Interviewer: What is the target, and where does the binder sit?

Designer: It is a bacterial L-2,4-diaminobutyric acid acetyltransferase. A 70-residue helical minibinder lies against a patch of its helices and loops, where leucines and alanines are bordered by lysines and other polar residues.

Interviewer: The target sequence is: MLPRRTLLQNDFPHIVFRKPVISDAQAIWKLVQTSPPLDMNSLYCYLILCAHFADTSVVVESPERLCGYISAYVPPDRQNTLFVWQVVVNPVCQGKGVAKTMLKTILQRQYSVPVSYLETTVNPSNLASDALFHSLAKTLNTSCEKRVLFSEKDFGESAHEDEILYRIGPFDTQIQKEEP

The starting binder is: SASEIYEQIQEILRENDAERVRELVKEYFEAKDGDVGDVLEFLYSLAEQFKENPDNYKLLMELAEEVKKQ

Computed backbone of the complex, before any changes:
């Protein structure tokens, strides 16, 4: 009989969801490199993210590889909000609900200020991310509000779509799960 | 399991068996308890993987539109 404590492990017997550590940064950086159209950052960026934002972030690993990563943080001016920056799932791990499970993992953690909103940005052409975050809002029994956060003009001469802010909430992460 | 259905769909898409793909997507929809968002995320992710295959891309996008009507 499986322990009731984690919904995350019913479909993932060999996959571990955990906080990143500094030694994960190289694998994360390589995974992002192979995941267009995600914006690439320097390896140093991922070292900083693993060193300073591990408590709000998650990696997913199997015995063979890194399967997924989320970088997220609590904005200094909105302590009840978790901002999700990058969501990446290794192509060989796609279709298994890994992305939604990563989001639920970081939302279920204990934060000094209870989190009641999730924010992220989605490019208009990114239909999979749009579907993911609407599915999450449905699971959390709440709404998803959208507005342009960064327009194409904010990116200057870069060919970059708008970044649409999705704000999901309010929700209560202390909602009782079906498993005691 | 949902992951087993996903692997089957990827293999069948490589074989271009559109009717079998439609059957497996229906099974996936039922396995996800009719969660439209989960199925759409799945179909759009698959469509991105197969964007260089016009027949498979078109099929997956048509299936996504059918699911949206549920």

What kind of evidence do we have?

Designer: Every structure is a computed model of the complex, and every outcome is predicted rather than measured.

Interviewer: The first candidate carries G37N and S45T, both in helix 3. How does it fare against the start?

Designer: It is predicted to fare better. Binder Gly37 only grazes the target, whereas Asn37 rests against target His134 and Ser135. Thr45 settles against target Gln94, which serine hardly reaches. The larger side chains probably fill gaps, though either could be responsible. This becomes the current lead.

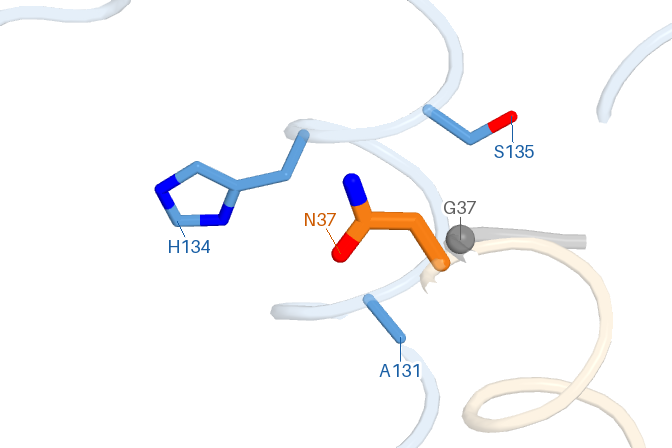
G37N beside target Ala131, His134 and Ser135, with the old side chain gray, the new one orange and target residues blue. Throughout, dashed lines are the polar contacts of just the one model drawn; the description keeps to bonds found in a majority of the models.

Interviewer: Is the candidate with A2I and L40D worse at binding than the current lead?

Designer: Yes, far worse in the prediction, with no reliable placement on the target. Binder Ala2 in helix 1 and Leu40 in helix 3 only brush target Gly95 and Ala131, respectively, so their contacts explain little. Replacing leucine with a charge might disturb the binder's own packing.

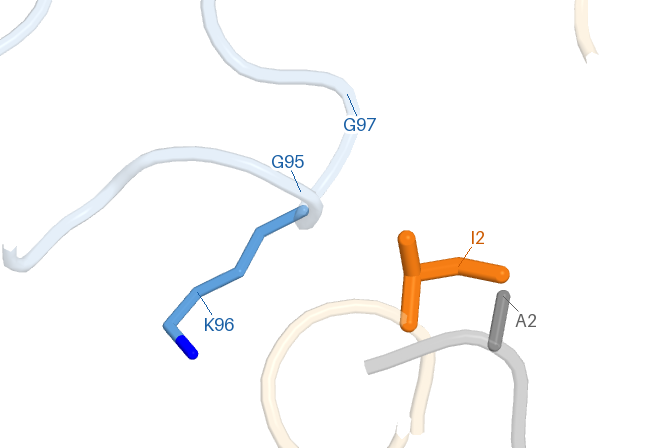
A2I overlaid on the earlier pose, near target Gly95, Lys96 and Gly97.

Interviewer: Is E7K with N37T a favorable change?

Designer: No, it is predicted to be unfavorable. In helix 1, Glu7 forms a salt bridge with target Lys96, while the like-charged Lys7 finds no lasting partner. Thr37 keeps asparagine's contacts with target His134 and Ser135, so the charge reversal is the likelier cause.

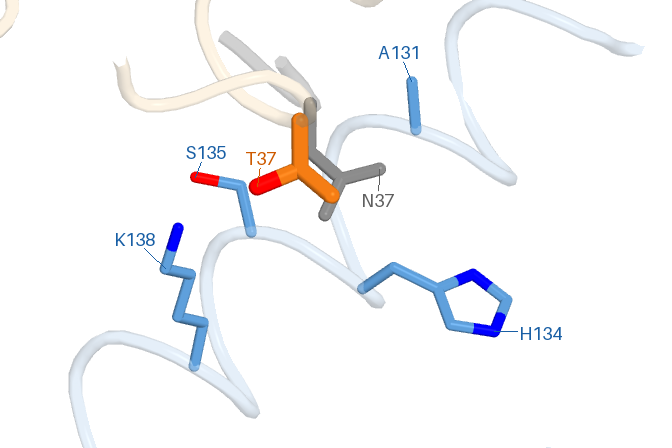
N37T beside target Ala131, His134, Ser135 and Lys138.

Interviewer: How does S3G with Y44L fare?

Designer: Far worse, by prediction, and its position is uncertain. In the current lead, Ser3 hydrogen-bonds to target Lys96, and Tyr44 in helix 3 covers target Leu127 and Ala128. Glycine lacks the hydroxyl and leucine the broad ring; either loss could matter.

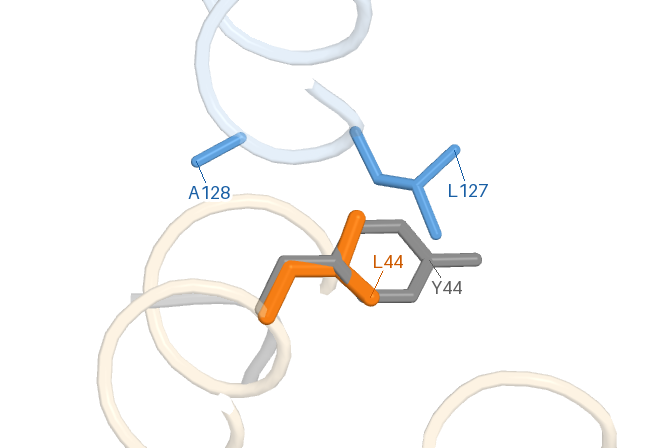
Y44L overlaid on the earlier pose, near target Leu127 and Ala128.

Interviewer: Does N37G with Q49R bind worse?

Designer: No, predicted binding is comparable. Gly37 gives up the packing against target His134 and Ser135, and Arg49 in helix 3 loses glutamine's hydrogen bond to target Gln94. Gains elsewhere may compensate: binder Tyr28 bonds to the backbone of target Gly95, Asp35 pairs with target Lys100, and Tyr44 reaches target Ala131. The current lead stays.

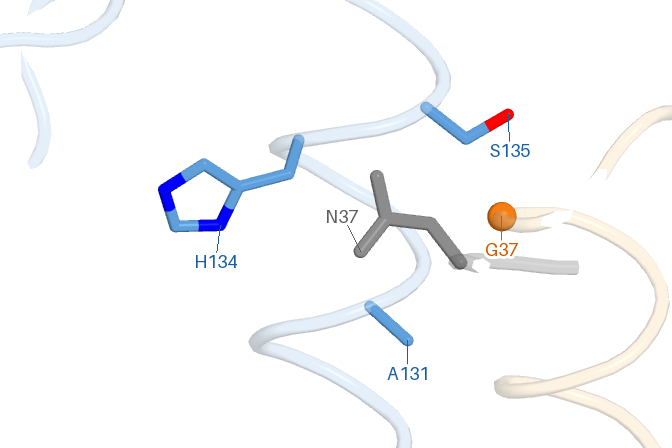
N37G beside target Ala131, His134 and Ser135.

Interviewer: Are D38T and E41M, both in helix 3, favorable together?

Designer: No, they are predicted to be strongly unfavorable, leaving no dependable pose. Binder Asp38 forms a salt bridge with target Lys100 and a hydrogen bond with Ser135, while Glu41 lies against target Ala131 and Leu132. Threonine cannot supply that charge pairing, though methionine may share the blame.

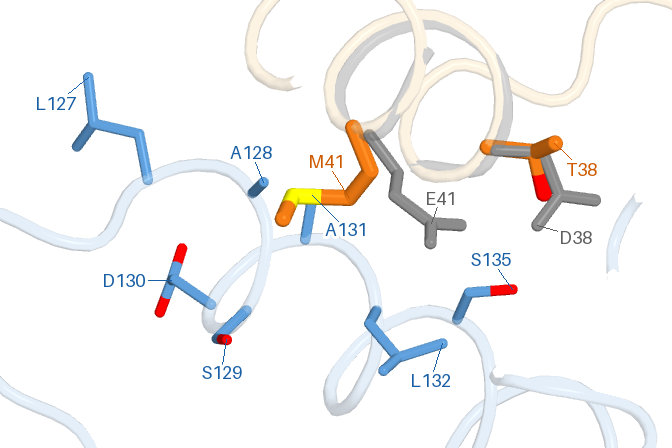
E41M and D38T overlaid on the earlier pose, near target Leu127 through Leu132 and Ser135.

Interviewer: How does Q49L fare alone?

Designer: The model has it faring far worse, without a settled position. Leucine cannot make glutamine's hydrogen bond to target Gln94. Yet the Arg49 candidate loses that bond and holds level, so the trouble may be a greasy side chain in a polar spot.

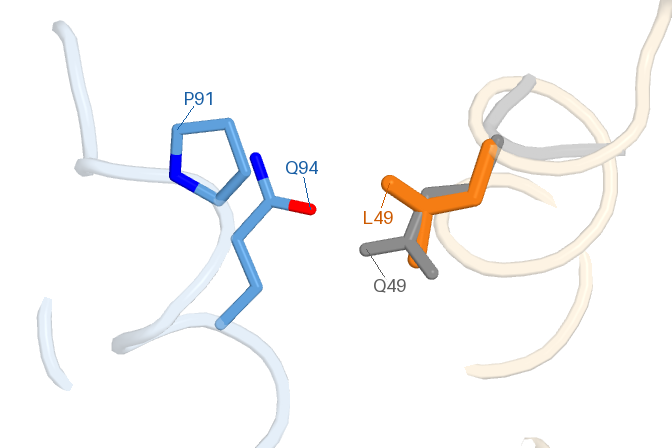
Q49L overlaid on the earlier pose, near target Pro91 and Gln94.

Interviewer: Is Y6N with E7W, in helix 1, worse at binding?

Designer: Yes, it is expected to be far worse, and no clear complex emerges. Binder Tyr6 lies along target Gln94 and Gly95, and Glu7 pairs with target Lys96. Removing both ring and charge plausibly loosens the hold on that loop.

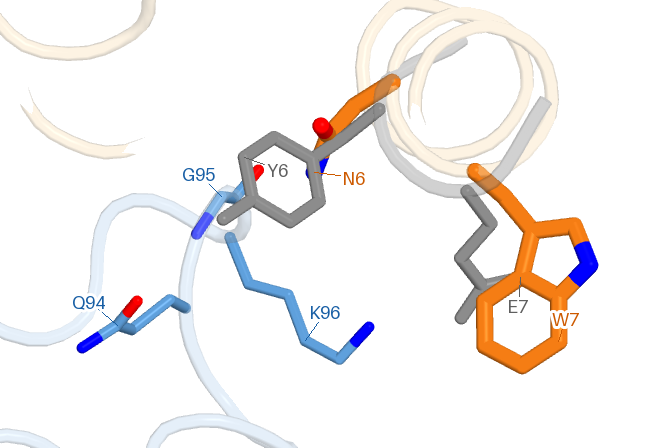
Y6N and E7W overlaid on the earlier pose, near target Gln94, Gly95 and Lys96.

Interviewer: Is D35Y with E41F favorable?

Designer: No, the prediction is strongly unfavorable. Asp35, in a binder loop, only skims target Ser135 and Lys138, while Glu41 meets target Ala131 and Leu132. Both acids become bulky rings, but without a trustworthy pose, the cause is unclear.

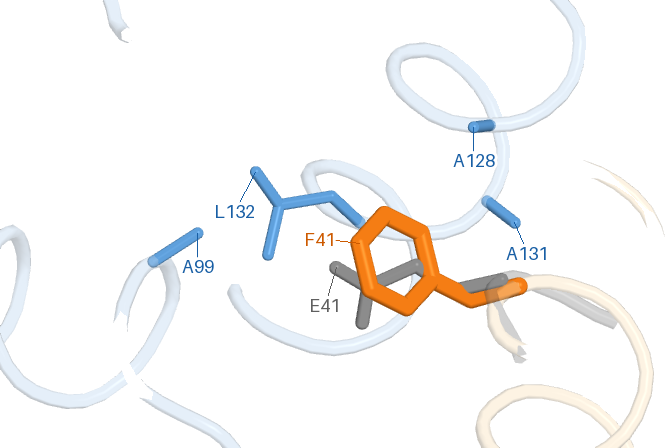
E41F overlaid on the earlier pose, near target Ala99, Ala128, Ala131 and Leu132.

Interviewer: How does F42D, in helix 3, fare?

Designer: It is predicted to fare better and becomes the current lead. Binder Phe42 has no persistent target contact, Asp42 just brushes target Gly95, and binder Gln49 loses its hydrogen bond to target Gln94. These contacts don't explain the gain.

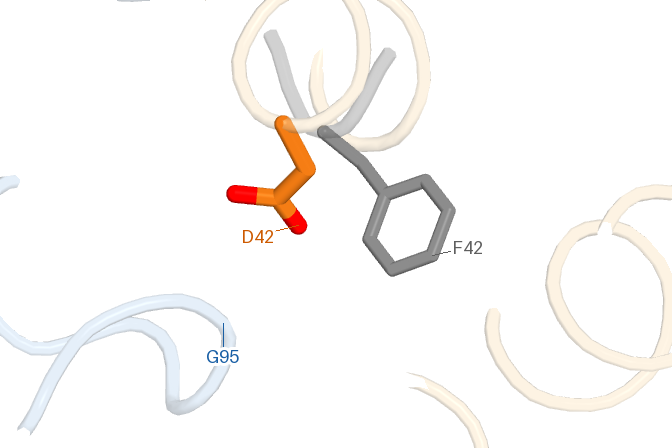
F42D beside target Gly95.

Interviewer: Is Y44M worse at binding than that lead?

Designer: Yes, computed binding is far worse, with no convincing placement. Tyr44 offers target Leu127 and Ala128 a flat, rigid face, which flexible methionine probably cannot reproduce.

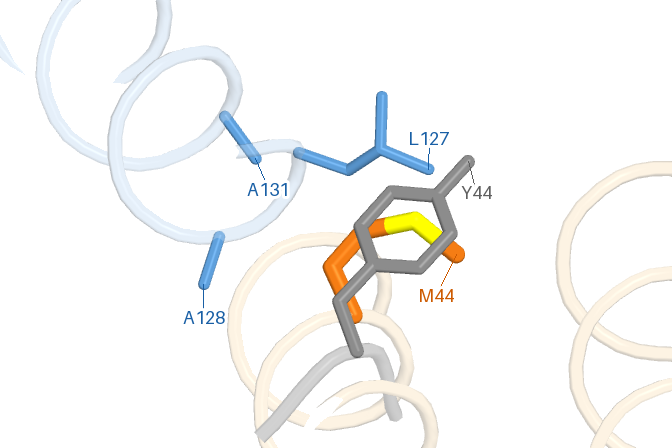
Y44M beside target Leu127, Ala128 and Ala131.

Interviewer: Is Y6T with L40M a favorable change?

Designer: No, it is modeled as strongly unfavorable, and its pose is unresolved. Short, branched threonine is unlikely to cover target Gln94 and Gly95 as Tyr6 does. Binder Leu40 hardly meets target Ala131, but its substitution could also contribute.

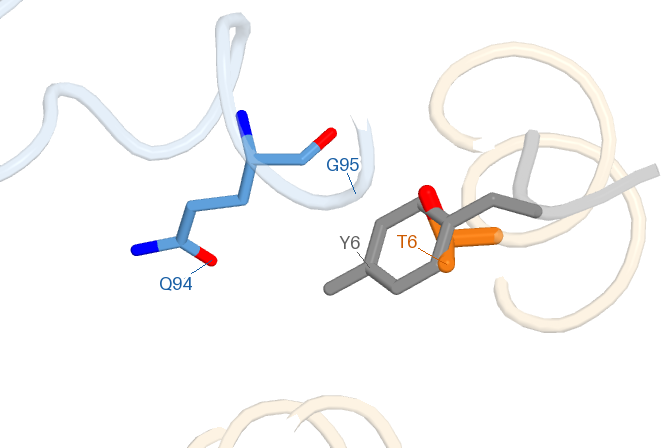
Y6T overlaid on the earlier pose, near target Gln94 and Gly95.

Interviewer: How does D38Q fare?

Designer: Far worse in the prediction, with no reliable docking. Glutamine can hydrogen-bond, but it is longer than aspartate and neutral. This lone substitution suggests that engaging target Lys100 and Ser135 together calls for a short, negative side chain.

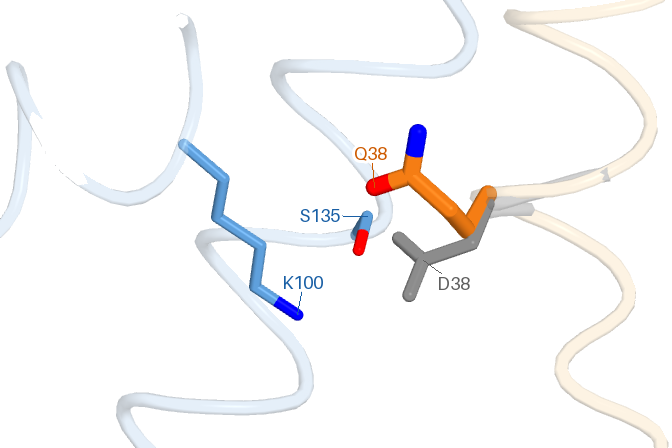
D38Q overlaid on the earlier pose, near target Lys100 and Ser135.

Interviewer: Does Y44W bind worse than the current lead?

Designer: Yes, it is predicted to be far worse. Tryptophan keeps tyrosine's contacts with target Leu127 and Ala128 and adds Ala131, but binder Asn37 loses touch with target His134. The larger ring may shift the helix. With leucine and methionine also faring poorly, tyrosine's particular shape or hydroxyl seems to matter.

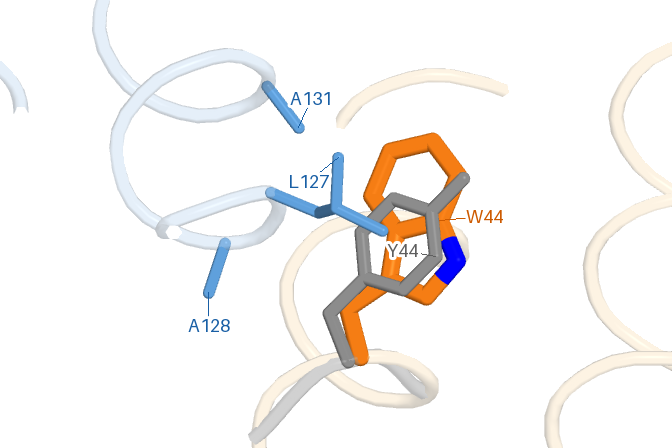
Y44W beside target Leu127, Ala128 and Ala131.

Interviewer: Is D35E with E41Y favorable?

Designer: Yes, it is predicted to be strongly favorable, and both substitutions join the current lead. Asp35 has no stable partner at this stage, whereas the longer Glu35 forms a salt bridge with target Lys138. Glu41 meets only target Leu132, while Tyr41 also covers target Ala99 and Ala128, a nonpolar surface suited to a ring. Neither earns sole credit, and the poor candidate with Phe41 and Tyr35 suggests a ring there is no guarantee.

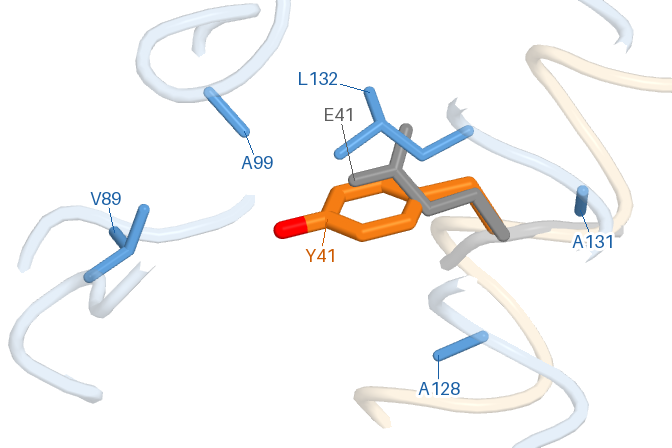
E41Y beside target Val89, Ala99, Ala128, Ala131 and Leu132.

Interviewer: How does E35D with N37G fare?

Designer: It fares worse in the model, so neither is kept. Asp35 retains the charge but loses the bridge to target Lys138, apparently for lack of reach. Gly37 loses the packing against target His134 and Ser135. Both losses may count, despite binder Tyr44 gaining contact with target Ala131.

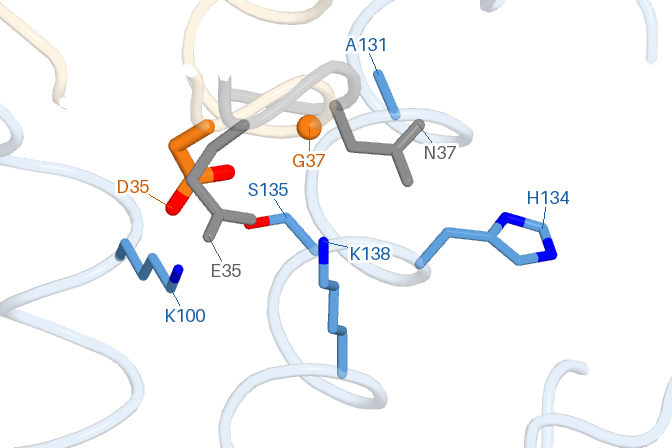
N37G and E35D beside target Lys100, Ala131, His134, Ser135 and Lys138.

Interviewer: Is S3P worse at binding?

Designer: No, the two are predicted to be comparable, and the current lead stays. Ser3 hydrogen-bonds to target Lys96, while Pro3 merely grazes target Gly95. That bond seems dispensable, and proline is often tolerated in a helix's first turn.

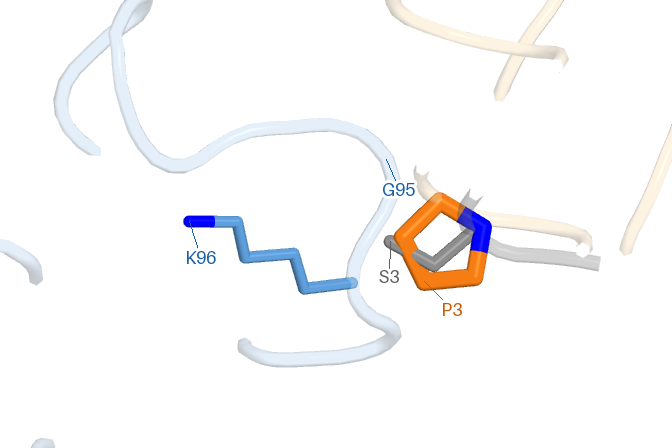
S3P beside target Gly95 and Lys96.

Interviewer: Which candidate ranks highest overall?

Designer: The one carrying D35E, G37N, E41Y, F42D and S45T. It has a confidently modeled interface and is predicted to bind far better than the start.

Its sequence is: SASEIYEQIQEILRENDAERVRELVKEYFEAKDGEVNDVLYDLYTLAEQFKENPDNYKLLMELAEEVKKQ

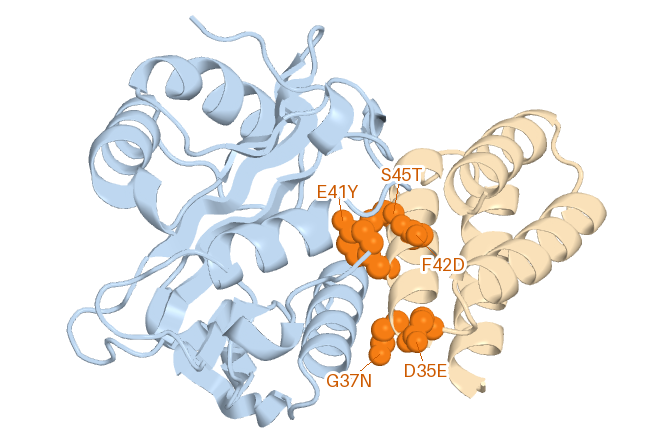
The whole final complex, with the target pale blue, the binder pale orange and side chains that differ from the start as orange spheres.

Interviewer: So what does this target want from a binder?

Designer: The predictions favor tyrosines on its nonpolar patch and acids facing its lysines. On binder helix 3, Tyr41 covers target Ala99, Ala128 and Leu132, Tyr44 covers target Leu127 and Ala128, and the short Asp38 engages target Lys100 and Ser135. The longer Glu35 reaches target Lys138, while Tyr6 and Glu7 hold the target loop from Gln94 to Lys96. Polar binder residues Asn37, Thr45 and Gln49 line the edges, and Asp42 is favored for unclear reasons.

Single substitutions argue most directly against replacing binder Tyr44, neutralizing Asp38 or putting leucine at position 49. Paired ones, less conclusively, argue against shrinking Tyr6, removing the negative charge of Glu7 or shortening Glu35.